The site on this polymorphic toxin type 15 domain-containing protein from Methylobacterium ajmalii poses a problem of charge: its helices bristle with arginines, yet acidic and aromatic side chains lie among them. The 65-residue minibinder meets it with two helices and a long connecting loop.

Target: MSGCRSELICFDPGKYDEIEYRRQLKIQQDGINAKSSCKNKNDIERYDNFTPQEKRRQRERADYENDEYFTPNYLLRHHGFSMNGKDALHRIDMVAGGYEKDFADMGDSKINQSIGPSWRADSCKGKLKRYADEMCSKGCRMSVTIDICESVLDNGQIA

Starting binder: MKISQKIFDKVFDELADELDKKYPAENPDYGGSSGTKDDTENDKKFRAEMAEEFVKRAEEEKAKE

Co-folded model of the target and the binder:
């Protein structure tokens, strides 16, 4: 099928450090592109089908997850500090089709906590879901770029 | 503290069941991790009480092993 295309999704970094912001977006970009388009579509739908209580439970569970990579995360969050201003980073935020126990790295906590809620915008999750659905229906692979909006706006186009 | 995944799942799920009734989740579309602007007042209370109770119950369960 010759209908395969790339997609761009951009995030507004606000006043946050753009180098770290792009780094965290790249982690999610790579995670999304490593999955088939149909799996991306289904994973986003899985999260969309959770009740508010299920969504909260998945979010809060991540704070208590006890594994070798993120063992202190529970203690850091509940004793008032992230680990040196860092959060455990999901490979892909759950709202964007990630899984609750799939962590990829540690990163700046304020940026992580900005990116997650920002996915809810139609220009972010909505666009990703429509793209994954289209590519799935055409038997195409994912080819998404996830970057800050500043780089897109420099050419006069908005994702 | 290190606990088994079995103890973690048991304690977390039991507390979450109790706290979901006490502090209903109100946001229909949570986007990111906890502690963000998506948190409602109920979410903050859920988290605070979970933090107070989780360690205690996890230690009690570990002591049974």
């Amino acid at each position: 099928m010759s209908g395969c295309r790339s997609e761009l999704i951009c995030f507004d970094p606000g006043k946050y450090d753009e180098i770290e912001y792009r780094r965290q977006l790249k982690i999610q970009q790579d995670g999304i592109n490593a999955k088939s388009s149909c799996k991306n579509k289904n994973d986003i739908e899985r999260y969309d089908n959770f009740t508010p209580q299920e969504k909260r439970r998945q979010r809060e569970r991540a704070d208590y997850e006890n594994d070798e990579y993120f063992t202190p995360n529970y203690l850091l969050r509940h004793h008032g500090f992230s680990m040196n201003g860092k959060d455990a980073l999901h490979r892909i935020d759950m709202v964007a089709g990630g899984y609750e126990k799939d962590f990829a790295d540690m990163g700046d906590s304020k940026i992580n906590q900005s990116i997650g809620p920002s996915w809810r915008a139609d220009s972010c999750k909505g666009k990703l879901k429509r793209y994954a659905d289209e590519m799935c229906s055409k038997g195409c692979r994912m080819s998404v770029t996830i970057d800050i909006c500043e780089s897109v706006l420099d050419n006069g186009q908005i994702a | 503290m290190k606990i088994s995944q079995k103890i973690f799942d048991k304690v977390f799920d039991e507390l979450a069941d109790e706290l979901d009734k006490k502090y209903p989740a109100e946001n229909p579309d949570y986007g990111g991790s906890s502690g963000t602007k998506d948190d409602t007042e109920n979410d903050k209370k859920f988290r605070a009480e979970m933090a107070e109770e989780f360690v205690k119950r996890a230690e009690e369960e570990k002591a049974k092993e």

Every structure and outcome here is computed, with no assay behind it. Each mutant is built on the incumbent, the best design so far, which stays unless beaten.

The first mutant combines D13Y and V55A. Binder D13, in helix 1, forms a salt bridge with target R61, while V55, in helix 2, has no stable contact. The changes are predicted to leave binding about the same. Y13 hydrogen-bonds to R61, which may compensate for the lost charge pair.

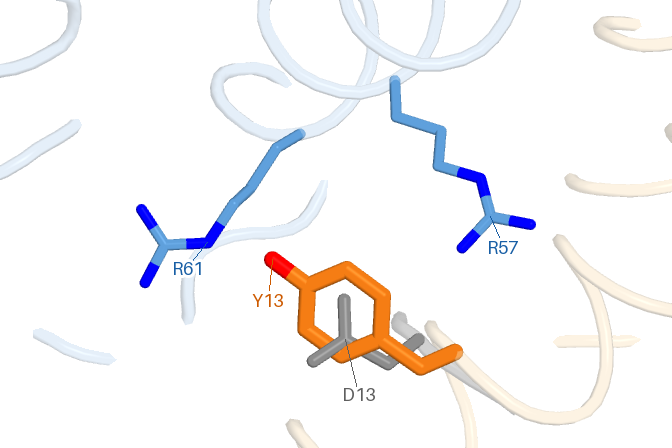
D13Y beside target R57 and R61, with the old side chain gray, the new one orange and target residues blue. Each close-up shows one of several predicted models, with close polar atoms joined by dashes; the text follows the consensus of the predictions, so the two can differ.

S33Q and S34Y alter the loop, where S33 has a backbone hydrogen bond with target R59, and S34 bonds to target D63 and, through backbone, R77. In the model, this mutant performs on par with the incumbent. Q33 lies against target H90 and M94, and Y34 spreads over D63, R77, D87 and their neighbours, apparently trading polar contacts for packing.

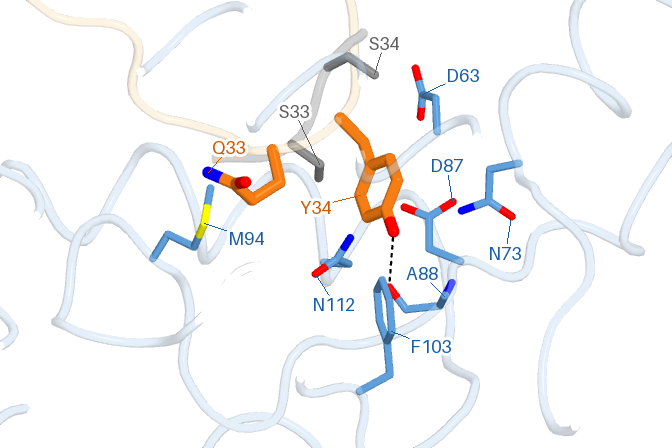
S34Y and S33Q among target residues including D63, N73, D87 and M94.

G31Y and G35W replace two loop glycines, G31 grazing target V95, G116, P117 and R120, and G35 grazing R59 and Q113. The mutant is predicted to bind better and becomes the incumbent. Y31 packs against all four of its neighbours, W35 makes only glancing contact, and binder S34 switches from target D63 to D87. Covering the largely nonpolar patch at P117 plausibly helps, though neither change is tested alone.

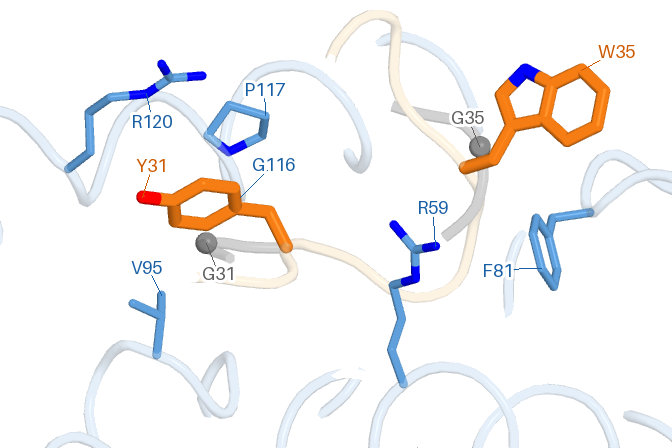
G31Y and G35W with target R59, V95, G116, P117 and R120.

Next come D17Q and P24S. Binder D17 pairs with target R57, and P24, in the loop, only brushes Q53 and R56. This binder is expected to stick far worse than the incumbent. The model cannot place it reliably, so a lost salt bridge and a loosened loop are both only guesses.

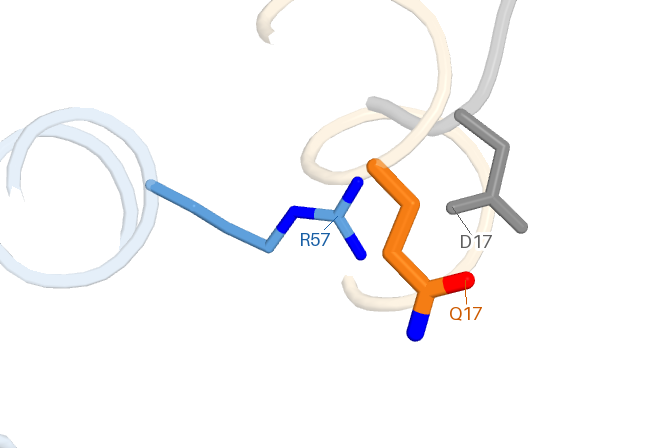
D17Q, overlaid on the earlier pose, beside target R57.

P28Q and F54V change a loop proline that has a backbone hydrogen bond with target K55, and a helix 2 ring resting on target Y64 and P72. Computed binding is superior, and both changes are carried forward. Q28 keeps the backbone bond and V54 still reaches Y64. Binder D13 gains a bridge to target R57 and binder D29 a hydrogen bond to target Y47, so the benefit may be indirect.

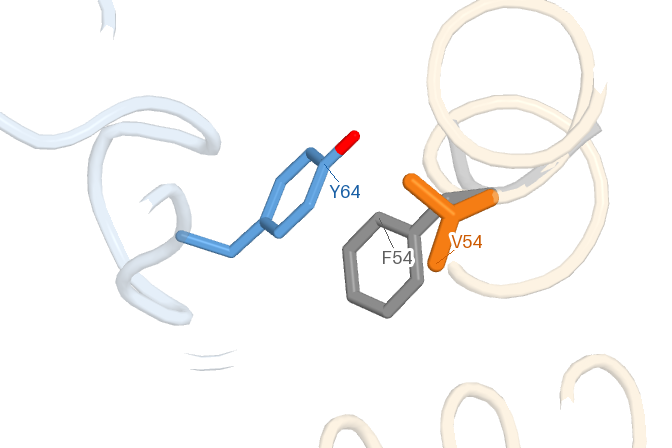
F54V at target Y64, with the old binder overlaid on the new pose.

In the D20N, Y30M mutant, the outgoing aspartate bridges target R56 and R57, and the tyrosine lies on K55, R56 and R59, with a backbone hydrogen bond to target Y47. The mutant shows poorer predicted binding. The pose shifts, N20 trades both bridges for a hydrogen bond to R56, and M30 moves to target R120. Either loss could weaken the hold on this basic helix.

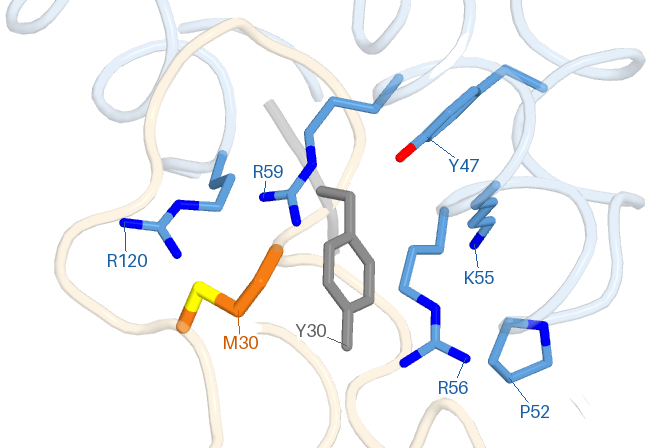
Y30M with target Y47, K55, R56, R59 and R120.

D13N and R47Q neutralize two binder charges. D13 bridges target R57 and R61, while R47, in helix 2, bridges target E60 but sits near the like charges of R59 and R77. The pair is predicted to make a poorer binder. N13 hardly reaches its arginines, and Q47 hydrogen-bonds to E60. The lost bridges seem to outweigh any relief from repulsion.

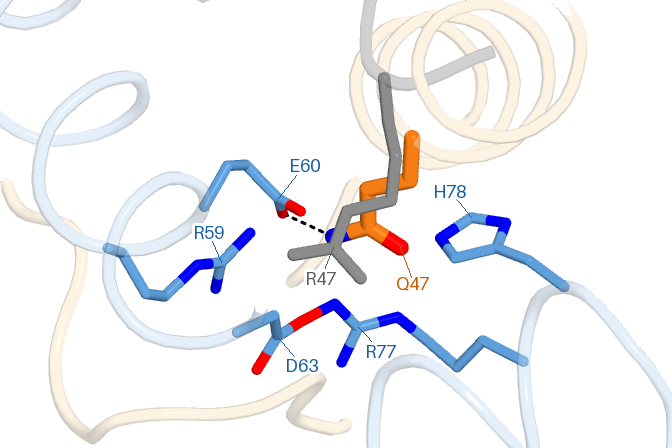
R47Q among target R59, E60, D63, R77 and H78.

P24W and F46V replace the proline skimming target Q53 and R56, and a helix 2 ring packed against target R56 and E60. In the model, this mutant performs far worse than the incumbent. No reliable pose emerges. Proline's rigidity may matter despite its slight contact, or valine may be too short to stand in for the ring.

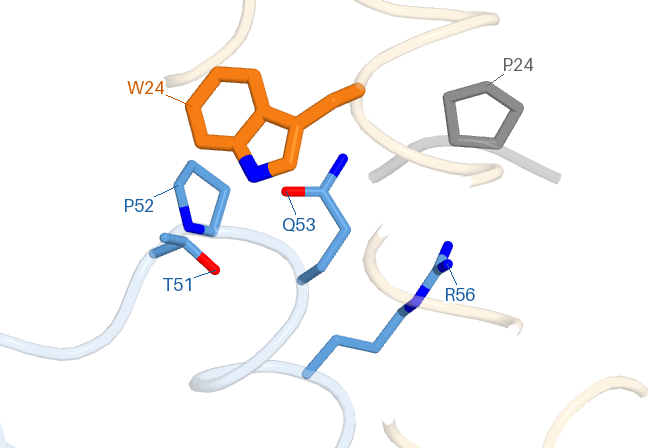
P24W, overlaid on the earlier pose, near target P52, Q53 and R56.

F12M and Y31F change a helix 1 ring lying across target R57, E60, R61 and Y64, and the loop tyrosine on G116, P117 and R120. The mutant is predicted to bind about equally well. M12 keeps all but R57, and F31 covers the same patch plus V95, suggesting that the ring at binder position 31 matters more than its hydroxyl.

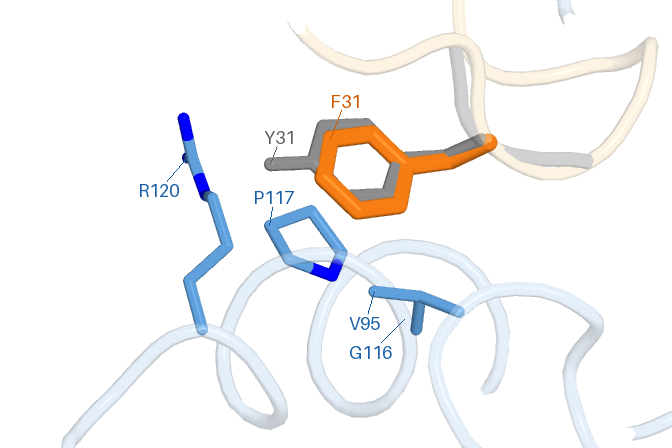
Y31F against target V95, G116, P117 and R120.

S34N and R47H alter the serine bonded to target D87 and the arginine paired with target E60. This binder is expected to stick far worse. N34 finds no lasting partner, H47 offers E60 a hydrogen bond in place of a salt bridge, and binder D29 loses its bridge to target K55. The cost probably reflects several polar links failing together.

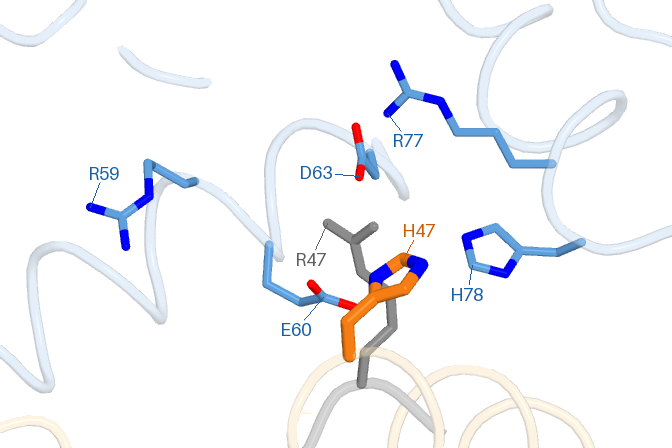
R47H among target R59, E60, D63, R77 and H78.

Q5L and D29W replace a helix 1 glutamine touching target N66, and a loop aspartate that bridges target K55 and R120 and hydrogen-bonds to Y47. Computed binding is inferior to the incumbent's. L5 only grazes target E65, while W29 packs on Y47, V95, R120 and K125. Bulk seems a poor substitute for a carboxylate among these cations, though Q5L may contribute.

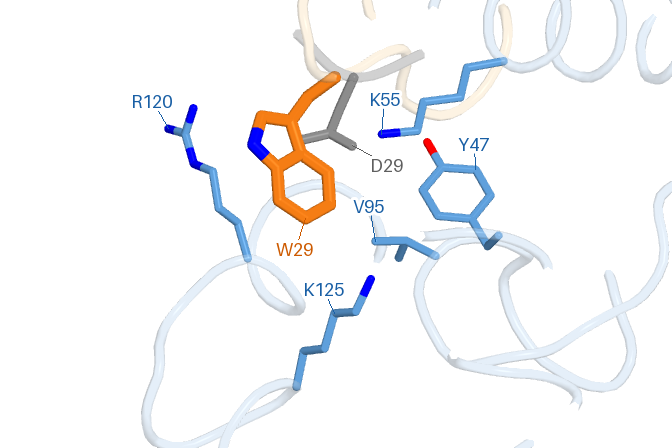
D29W with target Y47, K55, V95, R120 and K125.

S34P and F46K remove the hydroxyl near target D87 and the ring on target R56 and E60. The mutant shows poorer predicted binding. P34 rests on target Q113 without the D87 bond. K46 bridges E60, but binder R47 loses that partner, and the lysine sits close to target R56 and R57, where repulsion is likely.

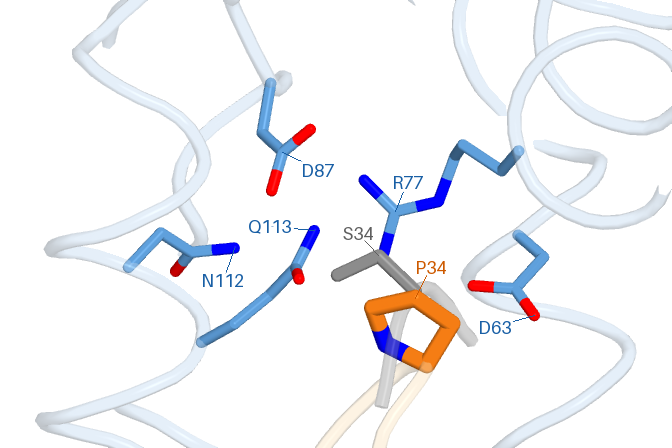
S34P near target D63, R77, D87, N112 and Q113.

A25H and Y30F change the loop alanine against target P52, Q53 and R56, and the tyrosine on K55, R56 and R59. They are predicted to make a far poorer binder. Both new residues keep that packing, but the bond from position 30 to target Y47 disappears, as it did with methionine, and binder Y31 slips off G116 and P117. The hydroxyl may help position the loop, or histidine may crowd it.

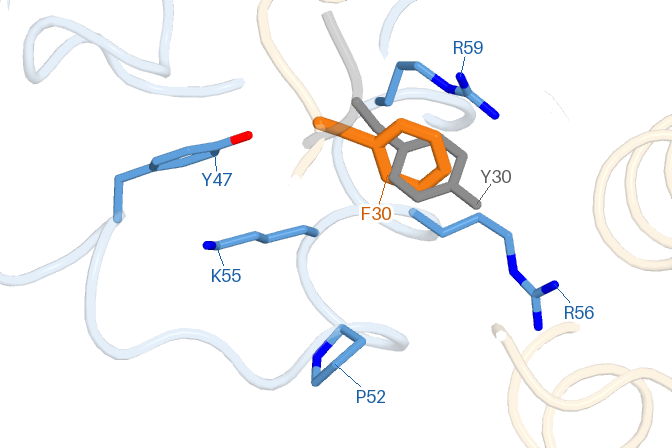
Y30F with target Y47, P52, K55, R56 and R59.

F12L and F46S shrink the two binder rings that meet at target E60, F12 also touching R57, R61 and Y64, and F46 touching R56. In the model, the mutant performs far worse, with no dependable pose. Since methionine was tolerated at 12 and every mutant lacking F46 has suffered, I suspect F46S, though it is not isolated.

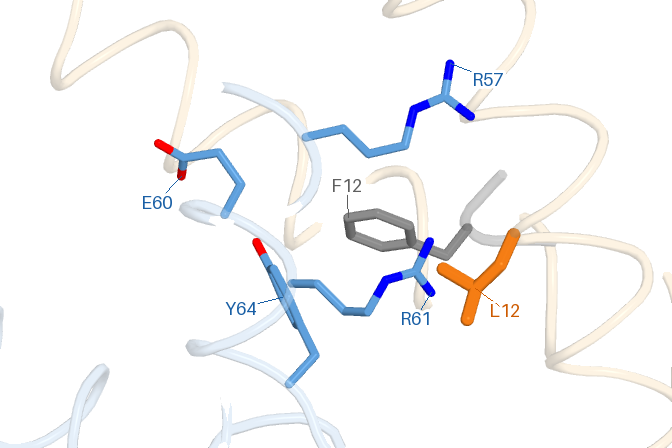
F12L, overlaid on the earlier pose, with target R57, E60, R61 and Y64.

N27P and D38G alter the loop, where N27 just brushes target P52 and D38 now has no stable contact. The mutant is predicted to bind better and becomes the incumbent. P27 packs on P52, G38 still has no steady partner, and binder D29 trades its hydrogen bond to target Y47 for packing on Y47 and V95. Proline may brace the loop, or glycine may ease a turn.

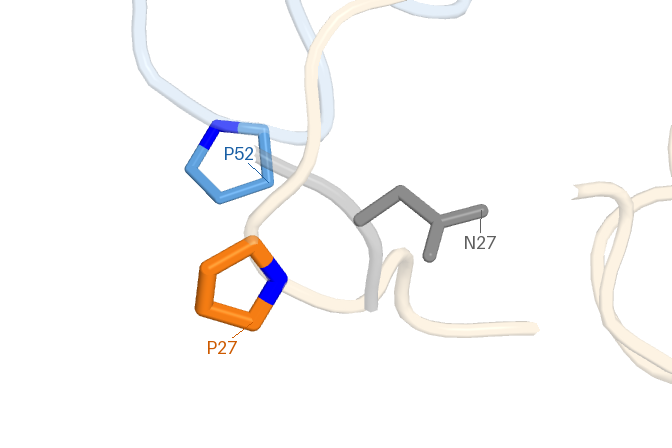
N27P beside target P52, with the old binder overlaid on the new pose.

F8I and E26K change a helix 1 ring on target Y64 and a loop glutamate grazing target P52. This binder is expected to stick about as well as the incumbent. I8 packs on Y64 and N66, while K26 remains peripheral, so neither the ring nor the negative charge appears essential.

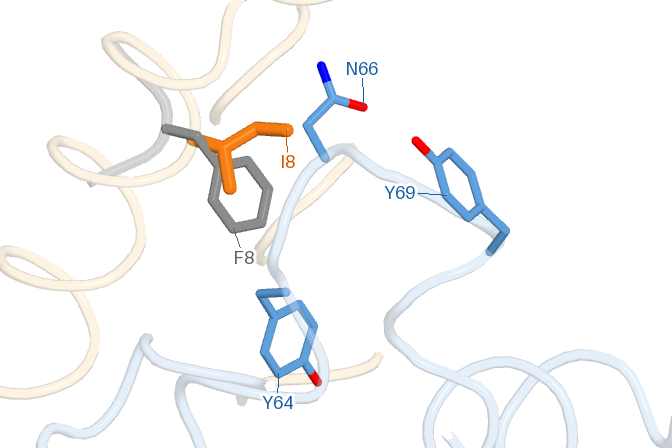
F8I with target Y64, N66 and Y69.

The best design carries G31Y, G35W, P28Q, F54V, N27P and D38G. It is predicted to bind far better than the start, with a confidently modelled interface.

Final binder: MKISQKIFDKVFDELADELDKKYPAEPQDYYGSSWTKGDTENDKKFRAEMAEEVVKRAEEEKAKE

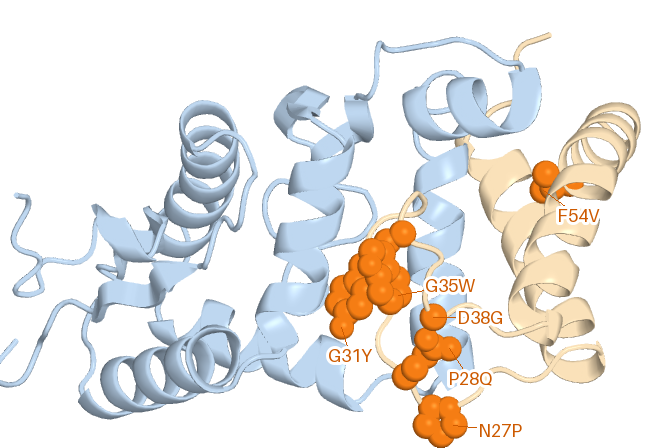
The final complex, target pale blue and binder pale orange, with side chains that differ from the start as orange spheres.

Because the changes came in pairs, preferences at single positions remain inferences. The predictions favor binder carboxylates at 13, 17, 20 and 29, facing target K55, R56, R57 and R61, and an arginine at 47 for target E60. They favor nonpolar packing from binder positions 8, 12 and 54 around target Y64, with some latitude in shape, and phenylalanine at 46 over target R56 and E60. In the binder loop, they favor tyrosine at 30, an aromatic ring at 31 over target P117, and serine at 34 for target D87, although tyrosine was tolerated there early on. Prolines at 24 and 27, and the less well explained Q28, W35 and G38, are worth keeping. The predictions argue against swapping the bridging charges for amides, replacing F46 with a small or positive side chain, and giving up the charge of D29 for bulk.